Biochemist: The target is an Asp23/Gls24 family envelope stress response protein from Bacillaceae.

Its sequence is: MKVAVRLKKRSDVASLTLITITMMCLHEHEEIVLPDTSIDILFERNECCTIFLKMTMKYGADILNVCERLQKHIKEEIETMTNFTVDHVNITVQNVVYRKNA

The starting minibinder, of 81 residues, is: NFFLIQFFYLLEEMFEKLLEEEEEEFTSEELMKIQQEAVIEFKEVLKEIKEKAGEEEREKIEKEINFLDRMEKFFEEFLSN

Folding the sequences together gives this model.
Amino acid sequence: MKVAVRLKKRSDVASLTLITITMMCLHEHEEIVLPDTSIDILFERNECCTIFLKMTMKYGADILNVCERLQKHIKEEIETMTNFTVDHVNITVQNVVYRKNA
Amino acid sequence: NFFLIQFFYLLEEMFEKLLEEEEEEFTSEELMKIQQEAVIEFKEVLKEIKEKAGEEEREKIEKEINFLDRMEKFFEEFLSN
């Protein structure tokens, strides 16, 4: 897993919660190669955040459809389960790999 | 989602206290294991509250328990790899 969380400051603790929920959302989408995922959180004023995802998808996935579903899913989960408002979920698809359906 | 919001606040306070006491970095695996243990414990608390709640409240609490089930499953898979 490429997602690493280090707790050194109180802002790092808030990152942990948001990263965990984001990873849970990603985990529930089989089109995503989760171990290659990178998650960064930009904290803004008044419990507002922007999430930056860099990820790999499986070959044959409908990239735009998957990204739209992920953006909606992540935003809804975070806003429902926490007091944070998600301004943007920015997705970069770094790679597409061939995988047999498991 | 009143209970889940309170759960996340308590979890964050716990981690803040741990950072004050240790001064060292935690690995991702350590963080996920601590969260998993907290989820398991909190889920049991919610099950007890659900048993004493009225019908409408039970349905709302069940949704929160389902989210905790998703968290527990995620942590189990994360830690087994």

Where does it sit?

Structural biologist: Its three helices cover the target helix running through Val13, Thr20 and His27, along with the target's N-terminal loop and the region around Met81. All structures here are computed, and each swap's effect is deduced from a predicted interface rather than measured.

Biochemist: Each round starts from the best design so far, the incumbent. What does p.Gln35Glu do to the binder?

Structural biologist: Gln35, on helix 2, touches target Leu16 and hydrogen-bonds to Thr20. The variant is a poorer predicted binder and is dropped. Glu35 keeps both contacts, but binder Glu12 loses its hydrogen bond to target Thr17. Two nearby carboxylates may repel each other.

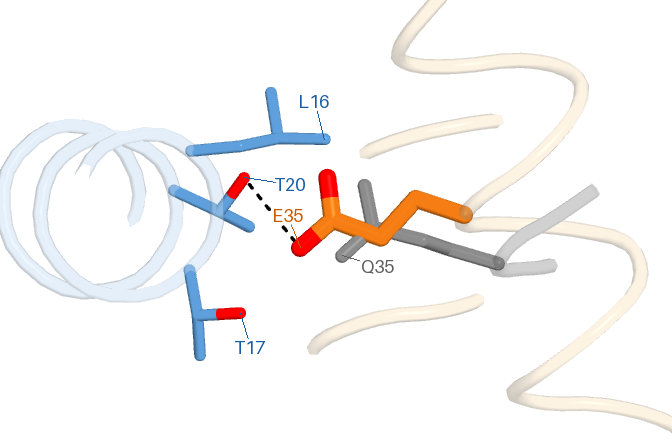
Binder p.Gln35Glu beside target Leu16, Thr17 and Thr20, with the old side chain gray, the new orange and target residues blue. Each close-up shows one of several predicted models, with close polar atoms joined by dashes; the text follows the consensus of the predictions, so the two can differ.

Biochemist: What about p.Phe2Asn with p.Leu4Phe?

Structural biologist: Phe2, in the opening loop, has no stable partner; Leu4, on helix 1, meets target Met81. Predicted binding is about level, so the incumbent stays. Phe4 reaches target Thr17, Thr82 and Phe84, while binder Phe8 leaves target Thr17 and Ile21, perhaps an even trade.

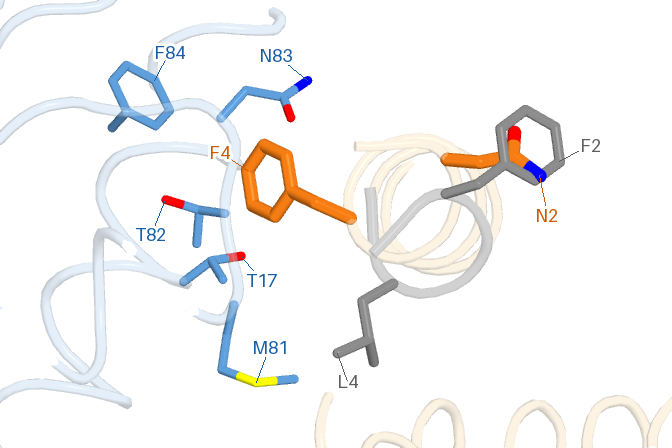
Swaps p.Leu4Phe and p.Phe2Asn near target Thr17, Met81 and Phe84, with the old binder overlaid on the new pose.

Biochemist: And p.Glu12Gln with p.Lys43Gln?

Structural biologist: Glu12, on helix 1, touches target Val13 and hydrogen-bonds to Thr17; binder Lys43, on helix 2, has no lasting contact. This is neither a better nor a poorer predicted binder, and is set aside. Gln12 retains target Val13 without the hydrogen bond, suggesting that bond is dispensable.

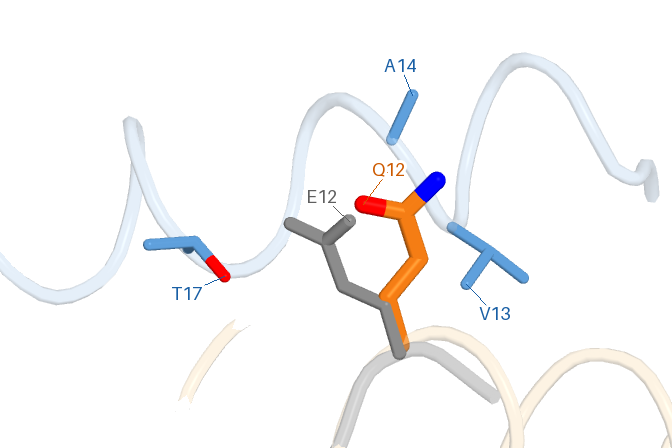
Binder p.Glu12Gln beside target Val13, Ala14 and Thr17.

Biochemist: How does p.Phe2Asn fare with p.Ile5Lys?

Structural biologist: Phe2 lacks a partner, and Ile5, on helix 1, rests against target Thr82. The pair gives a better predicted binder, the new incumbent. Lys5 lies along target Met81, Thr82 and Asn83. A long chain with a charged tip may suit this partly polar patch, though neither swap is tested alone.

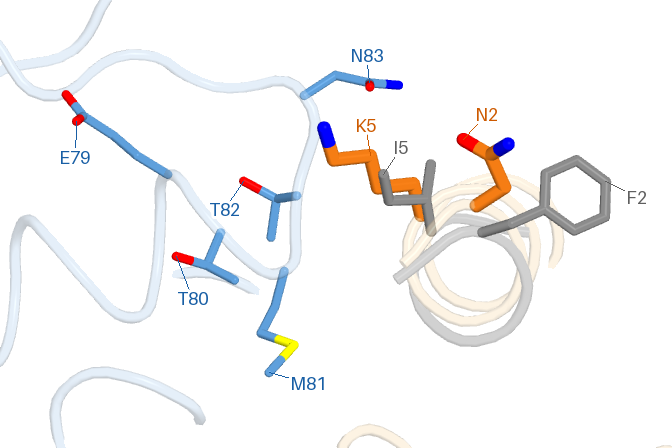
Swaps p.Ile5Lys and p.Phe2Asn beside target Glu79 through Asn83.

Biochemist: What follows from p.Phe8Gln and p.Glu16Asp?

Structural biologist: On helix 1, Phe8 contacts target Thr17 and Met81, and Glu16 forms a salt bridge with target Arg10. The result is a poorer predicted binder and is discarded. Asp16 keeps the bridge, but Gln8 only grazes target Ala14 and Thr17, and the pose shifts. Losing the ring is a plausible cause, although the shorter acid could contribute.

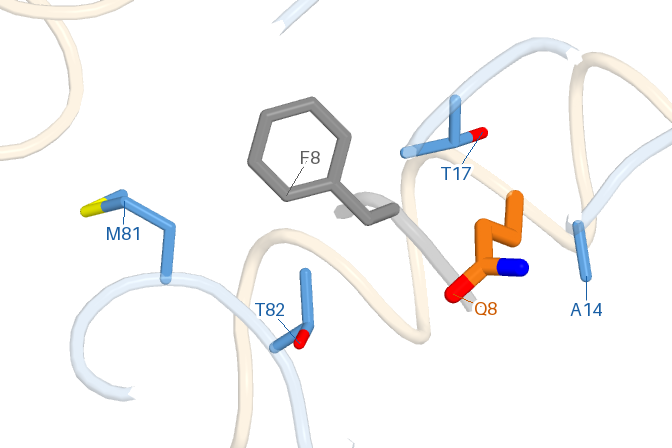
Binder p.Phe8Gln among target Ala14, Thr17, Met81 and Thr82.

Biochemist: And p.Phe75Leu by itself?

Structural biologist: Phe75, on helix 3, sits against target Thr20. With leucine, the design is a better predicted binder and becomes the incumbent. Leu75 holds that contact, and binder Met71 and Phe74 now join it. The smaller hydrophobic side chain probably lets its neighbours close in.

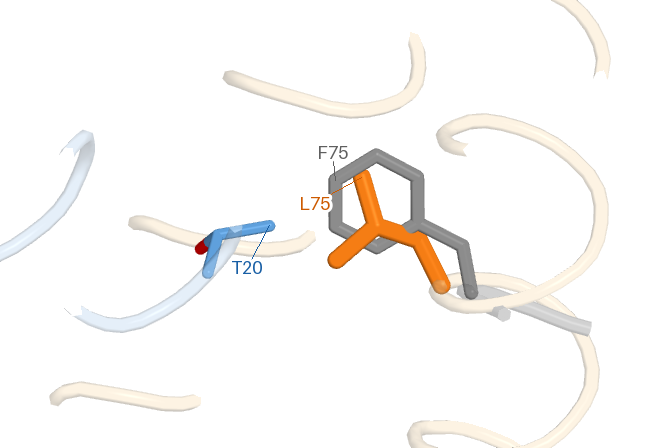
Binder p.Phe75Leu next to target Thr20.

Biochemist: What of p.Lys5Tyr with p.Glu77Asn?

Structural biologist: Lys5 spans target Met81 to Asn83, and binder Glu77, on helix 3, hydrogen-bonds to target His27. This is a far poorer predicted binder, so neither swap stays. Tyr5 merely brushes target Asn83, and Asn77 scarcely reaches target His27. Either loosened patch could account for it.

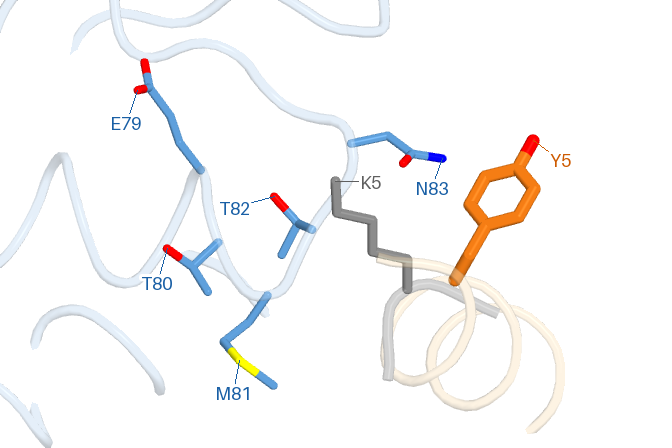
Binder p.Lys5Tyr beside target Glu79 through Asn83.

Biochemist: Suppose the swaps are p.Phe8Tyr and p.Phe74His?

Structural biologist: Phe8 meets target Thr17 and Met81; Phe74, on helix 3, covers target Thr20, Met23, Met24 and His27. A much poorer predicted binder results, and the incumbent stands. Tyr8 adds target Thr82 and Phe84, but His74 retains only target Met24. A smaller, polar ring may fit the methionine-rich surface badly, though the tyrosine could also carry a cost.

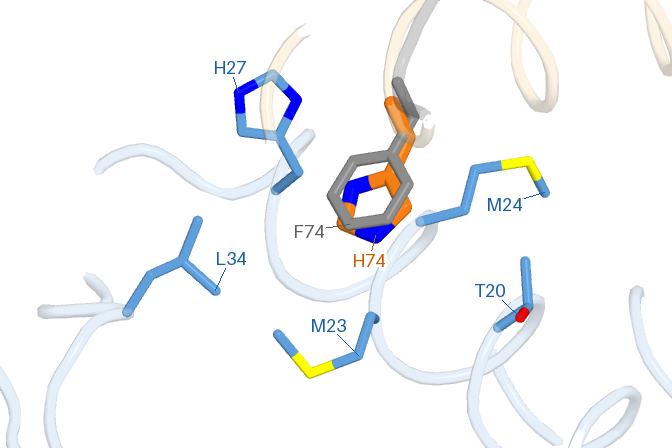
Binder p.Phe74His among target Thr20, Met23, Met24 and His27.

Biochemist: What happens when p.Glu12Gln and p.Gln35Glu come together?

Structural biologist: In the incumbent, Glu12 touches target Val13 and Ala14, and Gln35 hydrogen-bonds to target Thr20. The combination is a better predicted binder and takes over. Gln12 keeps target Val13, while Glu35 touches target Leu16 and hydrogen-bonds to both Thr17 and Thr20. Neutralizing binder position 12 may let a carboxylate settle between those hydroxyls. That would fit the first round, although the intervening swaps could also matter.

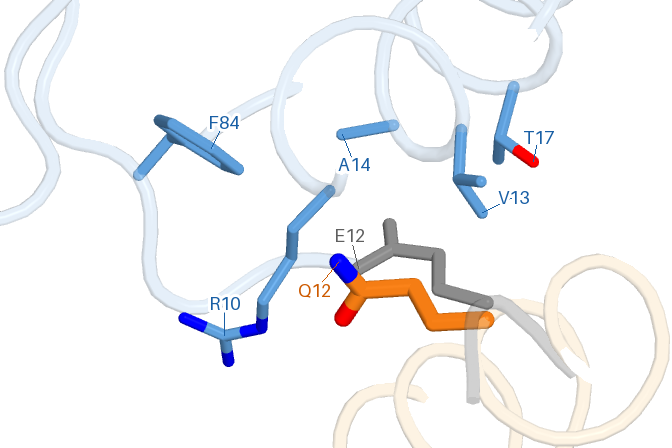
Binder p.Glu12Gln near target Arg10, Val13, Ala14 and Thr17.

Biochemist: How about p.Leu11Phe with p.Glu64Asn?

Structural biologist: Leu11, on helix 1, lightly touches target Thr17 and Met81; Glu64, on helix 3, has no regular partner. The variant is a far poorer predicted binder and is dropped. Phe11 skims target Thr17 and Asn64 skims target Met81, while binder Phe7 loses target Met81. The ring may disturb neighbouring packing, but this round cannot separate the swaps.

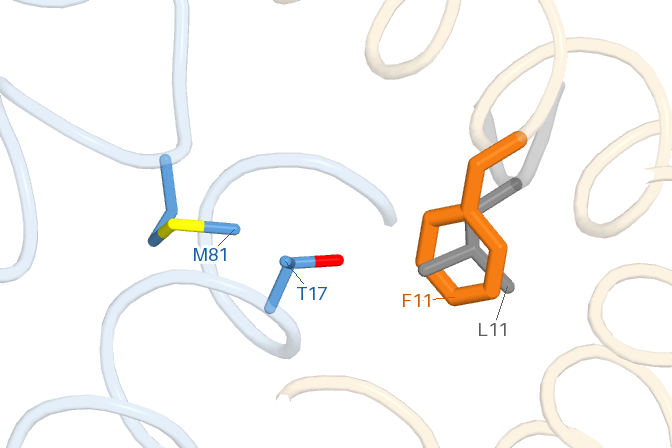
Binder p.Leu11Phe beside target Thr17 and Met81.

Biochemist: And p.Glu23Pro with p.Glu64Asn?

Structural biologist: Neither Glu64 nor Glu23, in the loop after helix 1, steadily contacts the target. Replacing them gives a much poorer predicted binder, which is not kept. Pro23 just reaches target Arg6, Asn64 has no partner, and binder Phe7 and Phe8 lose some packing. Proline might strain the loop, but direct contacts explain little.

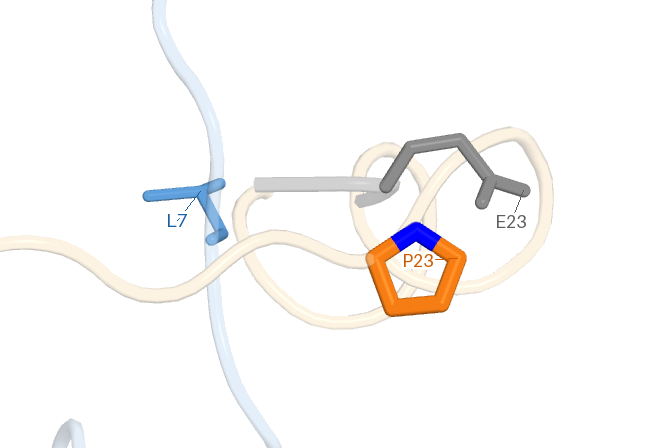
Swap p.Glu23Pro near target Leu7, with the old binder overlaid on the new pose.

Biochemist: What does p.Leu11Phe do alone?

Structural biologist: Leu11 has only its glancing contacts with target Thr17 and Met81. This single swap makes a far poorer predicted binder, so leucine stays. Phe11 hardly engages target Leu16 and Thr17, while binder Phe7 leaves target Met81 and binder Phe8 leaves target Thr82 and Phe84. The extra bulk seems to unsettle the interface without earning firm contacts.

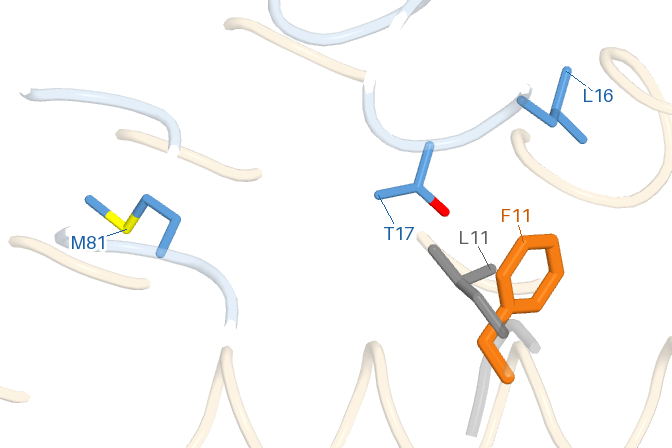
Binder p.Leu11Phe near target Leu16, Thr17 and Met81.

Biochemist: And p.Arg70Ile?

Structural biologist: Arg70, on helix 3, lies against target Met24 and forms salt bridges with target Glu28 and Glu77. The isoleucine version is a far poorer predicted binder and is discarded. It adopts a different pose, with Ile70 on target Leu34 and Pro35. The lost charge pairing probably helps set the binder's orientation.

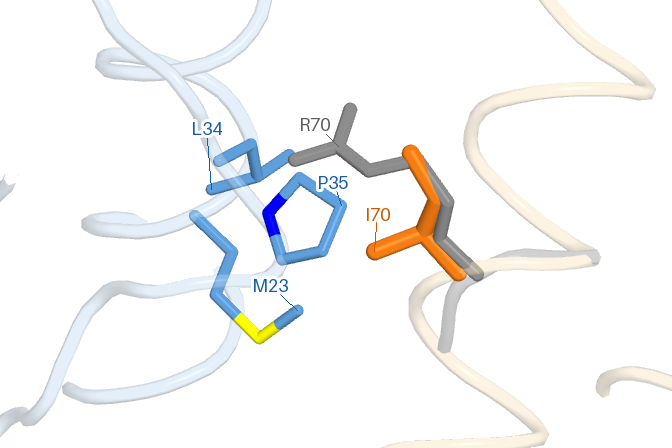
Swap p.Arg70Ile near target Met23, Leu34 and Pro35, with the old binder overlaid on the new pose.

Biochemist: What comes of p.Leu75Asn?

Structural biologist: Leu75 nestles against target Thr20. Asparagine yields a much poorer predicted binder, leaving the incumbent in place. Asn75 makes only faint contact with that threonine, and binder Phe74 loses it. Despite the threonine's hydroxyl, this spot appears to need nonpolar packing.

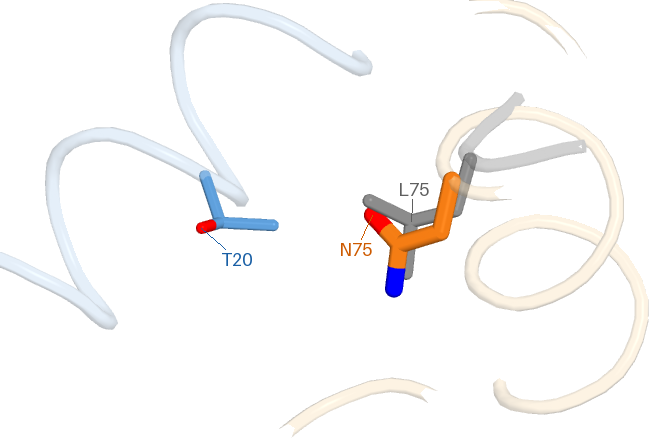
Binder p.Leu75Asn next to target Thr20.

Biochemist: How do p.Glu25Pro and p.Glu77Asp fare?

Structural biologist: Glu25, in the loop after helix 1, pairs with target Arg6, and binder Glu77 hydrogen-bonds to target His27. The variant is a comparable predicted binder, so the incumbent remains. Pro25 touches target Ala4 instead, and Asp77 preserves the hydrogen bond. The loop's salt bridge looks replaceable, and the shorter acid apparently suffices.

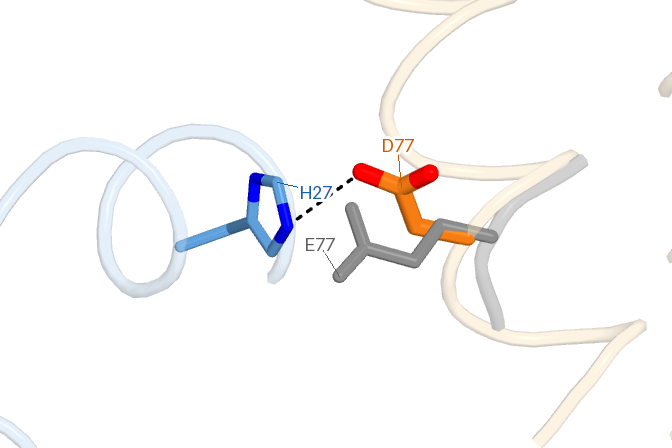
Binder p.Glu77Asp beside target His27.

Biochemist: What about p.Lys60Ile with p.Glu64Asn?

Structural biologist: Both sit on helix 3 without persistent target contacts. The outcome is a far poorer predicted binder, and both swaps are dropped. The new residues also lack partners, yet binder Glu35 loses its hydrogen bond to target Thr17. The cause is unclear, though asparagine's low helix propensity might contribute.

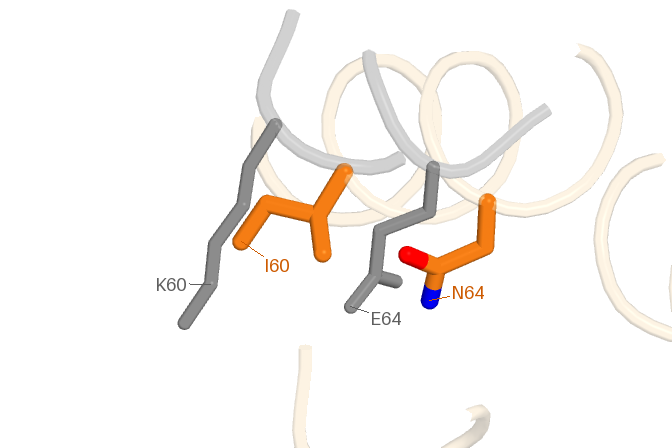
Binder p.Lys60Ile and p.Glu64Asn, with no target residue close enough to draw.

Biochemist: And p.Leu11Phe with p.Asn81Gln?

Structural biologist: Leu11 grazes target Thr17 and Met81, while the binder's terminal Asn81 has no stable contact. This is a much poorer predicted binder and is set aside. Phe11 brushes target Leu16 and Thr17, Gln81 stays unengaged, and binder Glu35 loses its bond to target Thr17. Given its effect alone, phenylalanine is the likely cause.

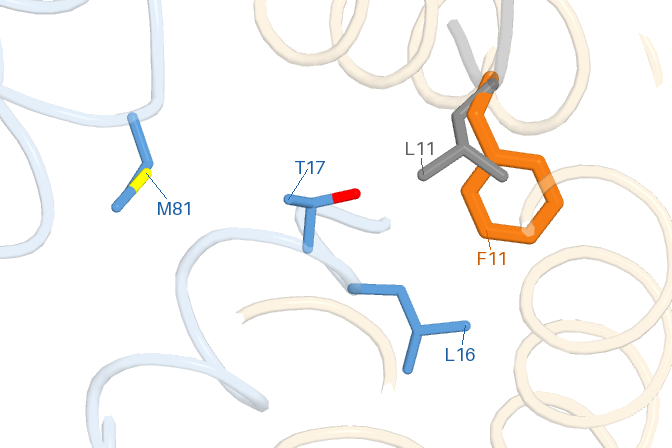
Binder p.Leu11Phe among target Leu16, Thr17 and Met81.

Biochemist: What does p.Leu11Phe give with p.Glu24Lys?

Structural biologist: Leu11 starts with the same light contacts, and the binder's loop residue Glu24 has no steady ones. Together the swaps make a poorer predicted binder, and the incumbent holds. Phe11 again skims target Leu16 and Thr17, Lys24 finds no partner, and binder Ser28 loses its packing against target Val3. The contacts do not clearly explain why this drop is smaller than with phenylalanine alone.

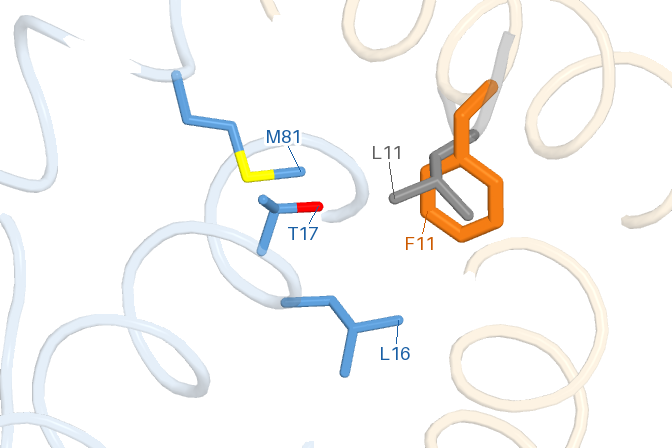
Binder p.Leu11Phe alongside target Leu16, Thr17 and Met81.

Biochemist: Which design comes out best overall?

Structural biologist: The one carrying p.Phe2Asn, p.Ile5Lys, p.Glu12Gln, p.Gln35Glu and p.Phe75Leu. It is a far better predicted binder than the start, with a confidently modelled interface.

Its sequence is: NNFLKQFFYLLQEMFEKLLEEEEEEFTSEELMKIEQEAVIEFKEVLKEIKEKAGEEEREKIEKEINFLDRMEKFLEEFLSN

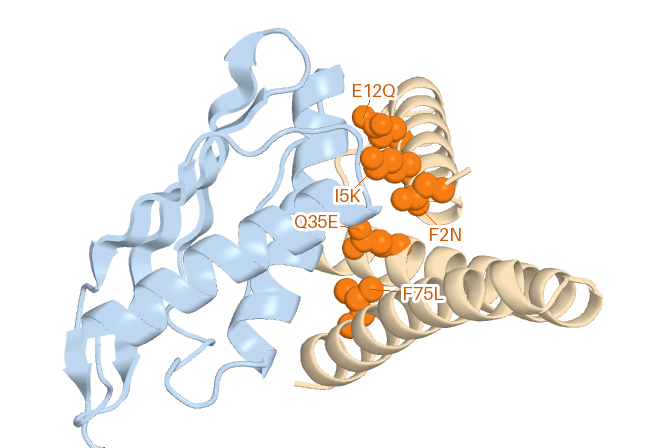
The final complex, with the target pale blue, the binder pale orange and side chains that differ from the start as orange spheres.

Biochemist: So what does this target want from a binder?

Structural biologist: The predictions favor hydrophobic cover for target Thr20, Met23 and Met24, supplied by binder Phe74, Met71 and Leu75; at position 75, leucine beats both phenylalanine and asparagine. On helix 1 they favor Phe8 against target Thr17 and Phe84, and Lys5, accompanied by Asn2, beside target Thr82.

Among polar contacts, they favor binder Arg70 between target Glu28 and Glu77, an acid at binder position 77 for target His27, and binder Glu35 bridging target Thr17 and Thr20 when paired with neutral Gln12 on the binder.

In the binder, they argue against acids at both 12 and 35, phenylalanine at 11, and polar replacements in the hydrophobic patch. Positions without direct contacts also deserve care: every variant containing p.Glu64Asn is a far poorer predicted binder, although that swap never appears alone.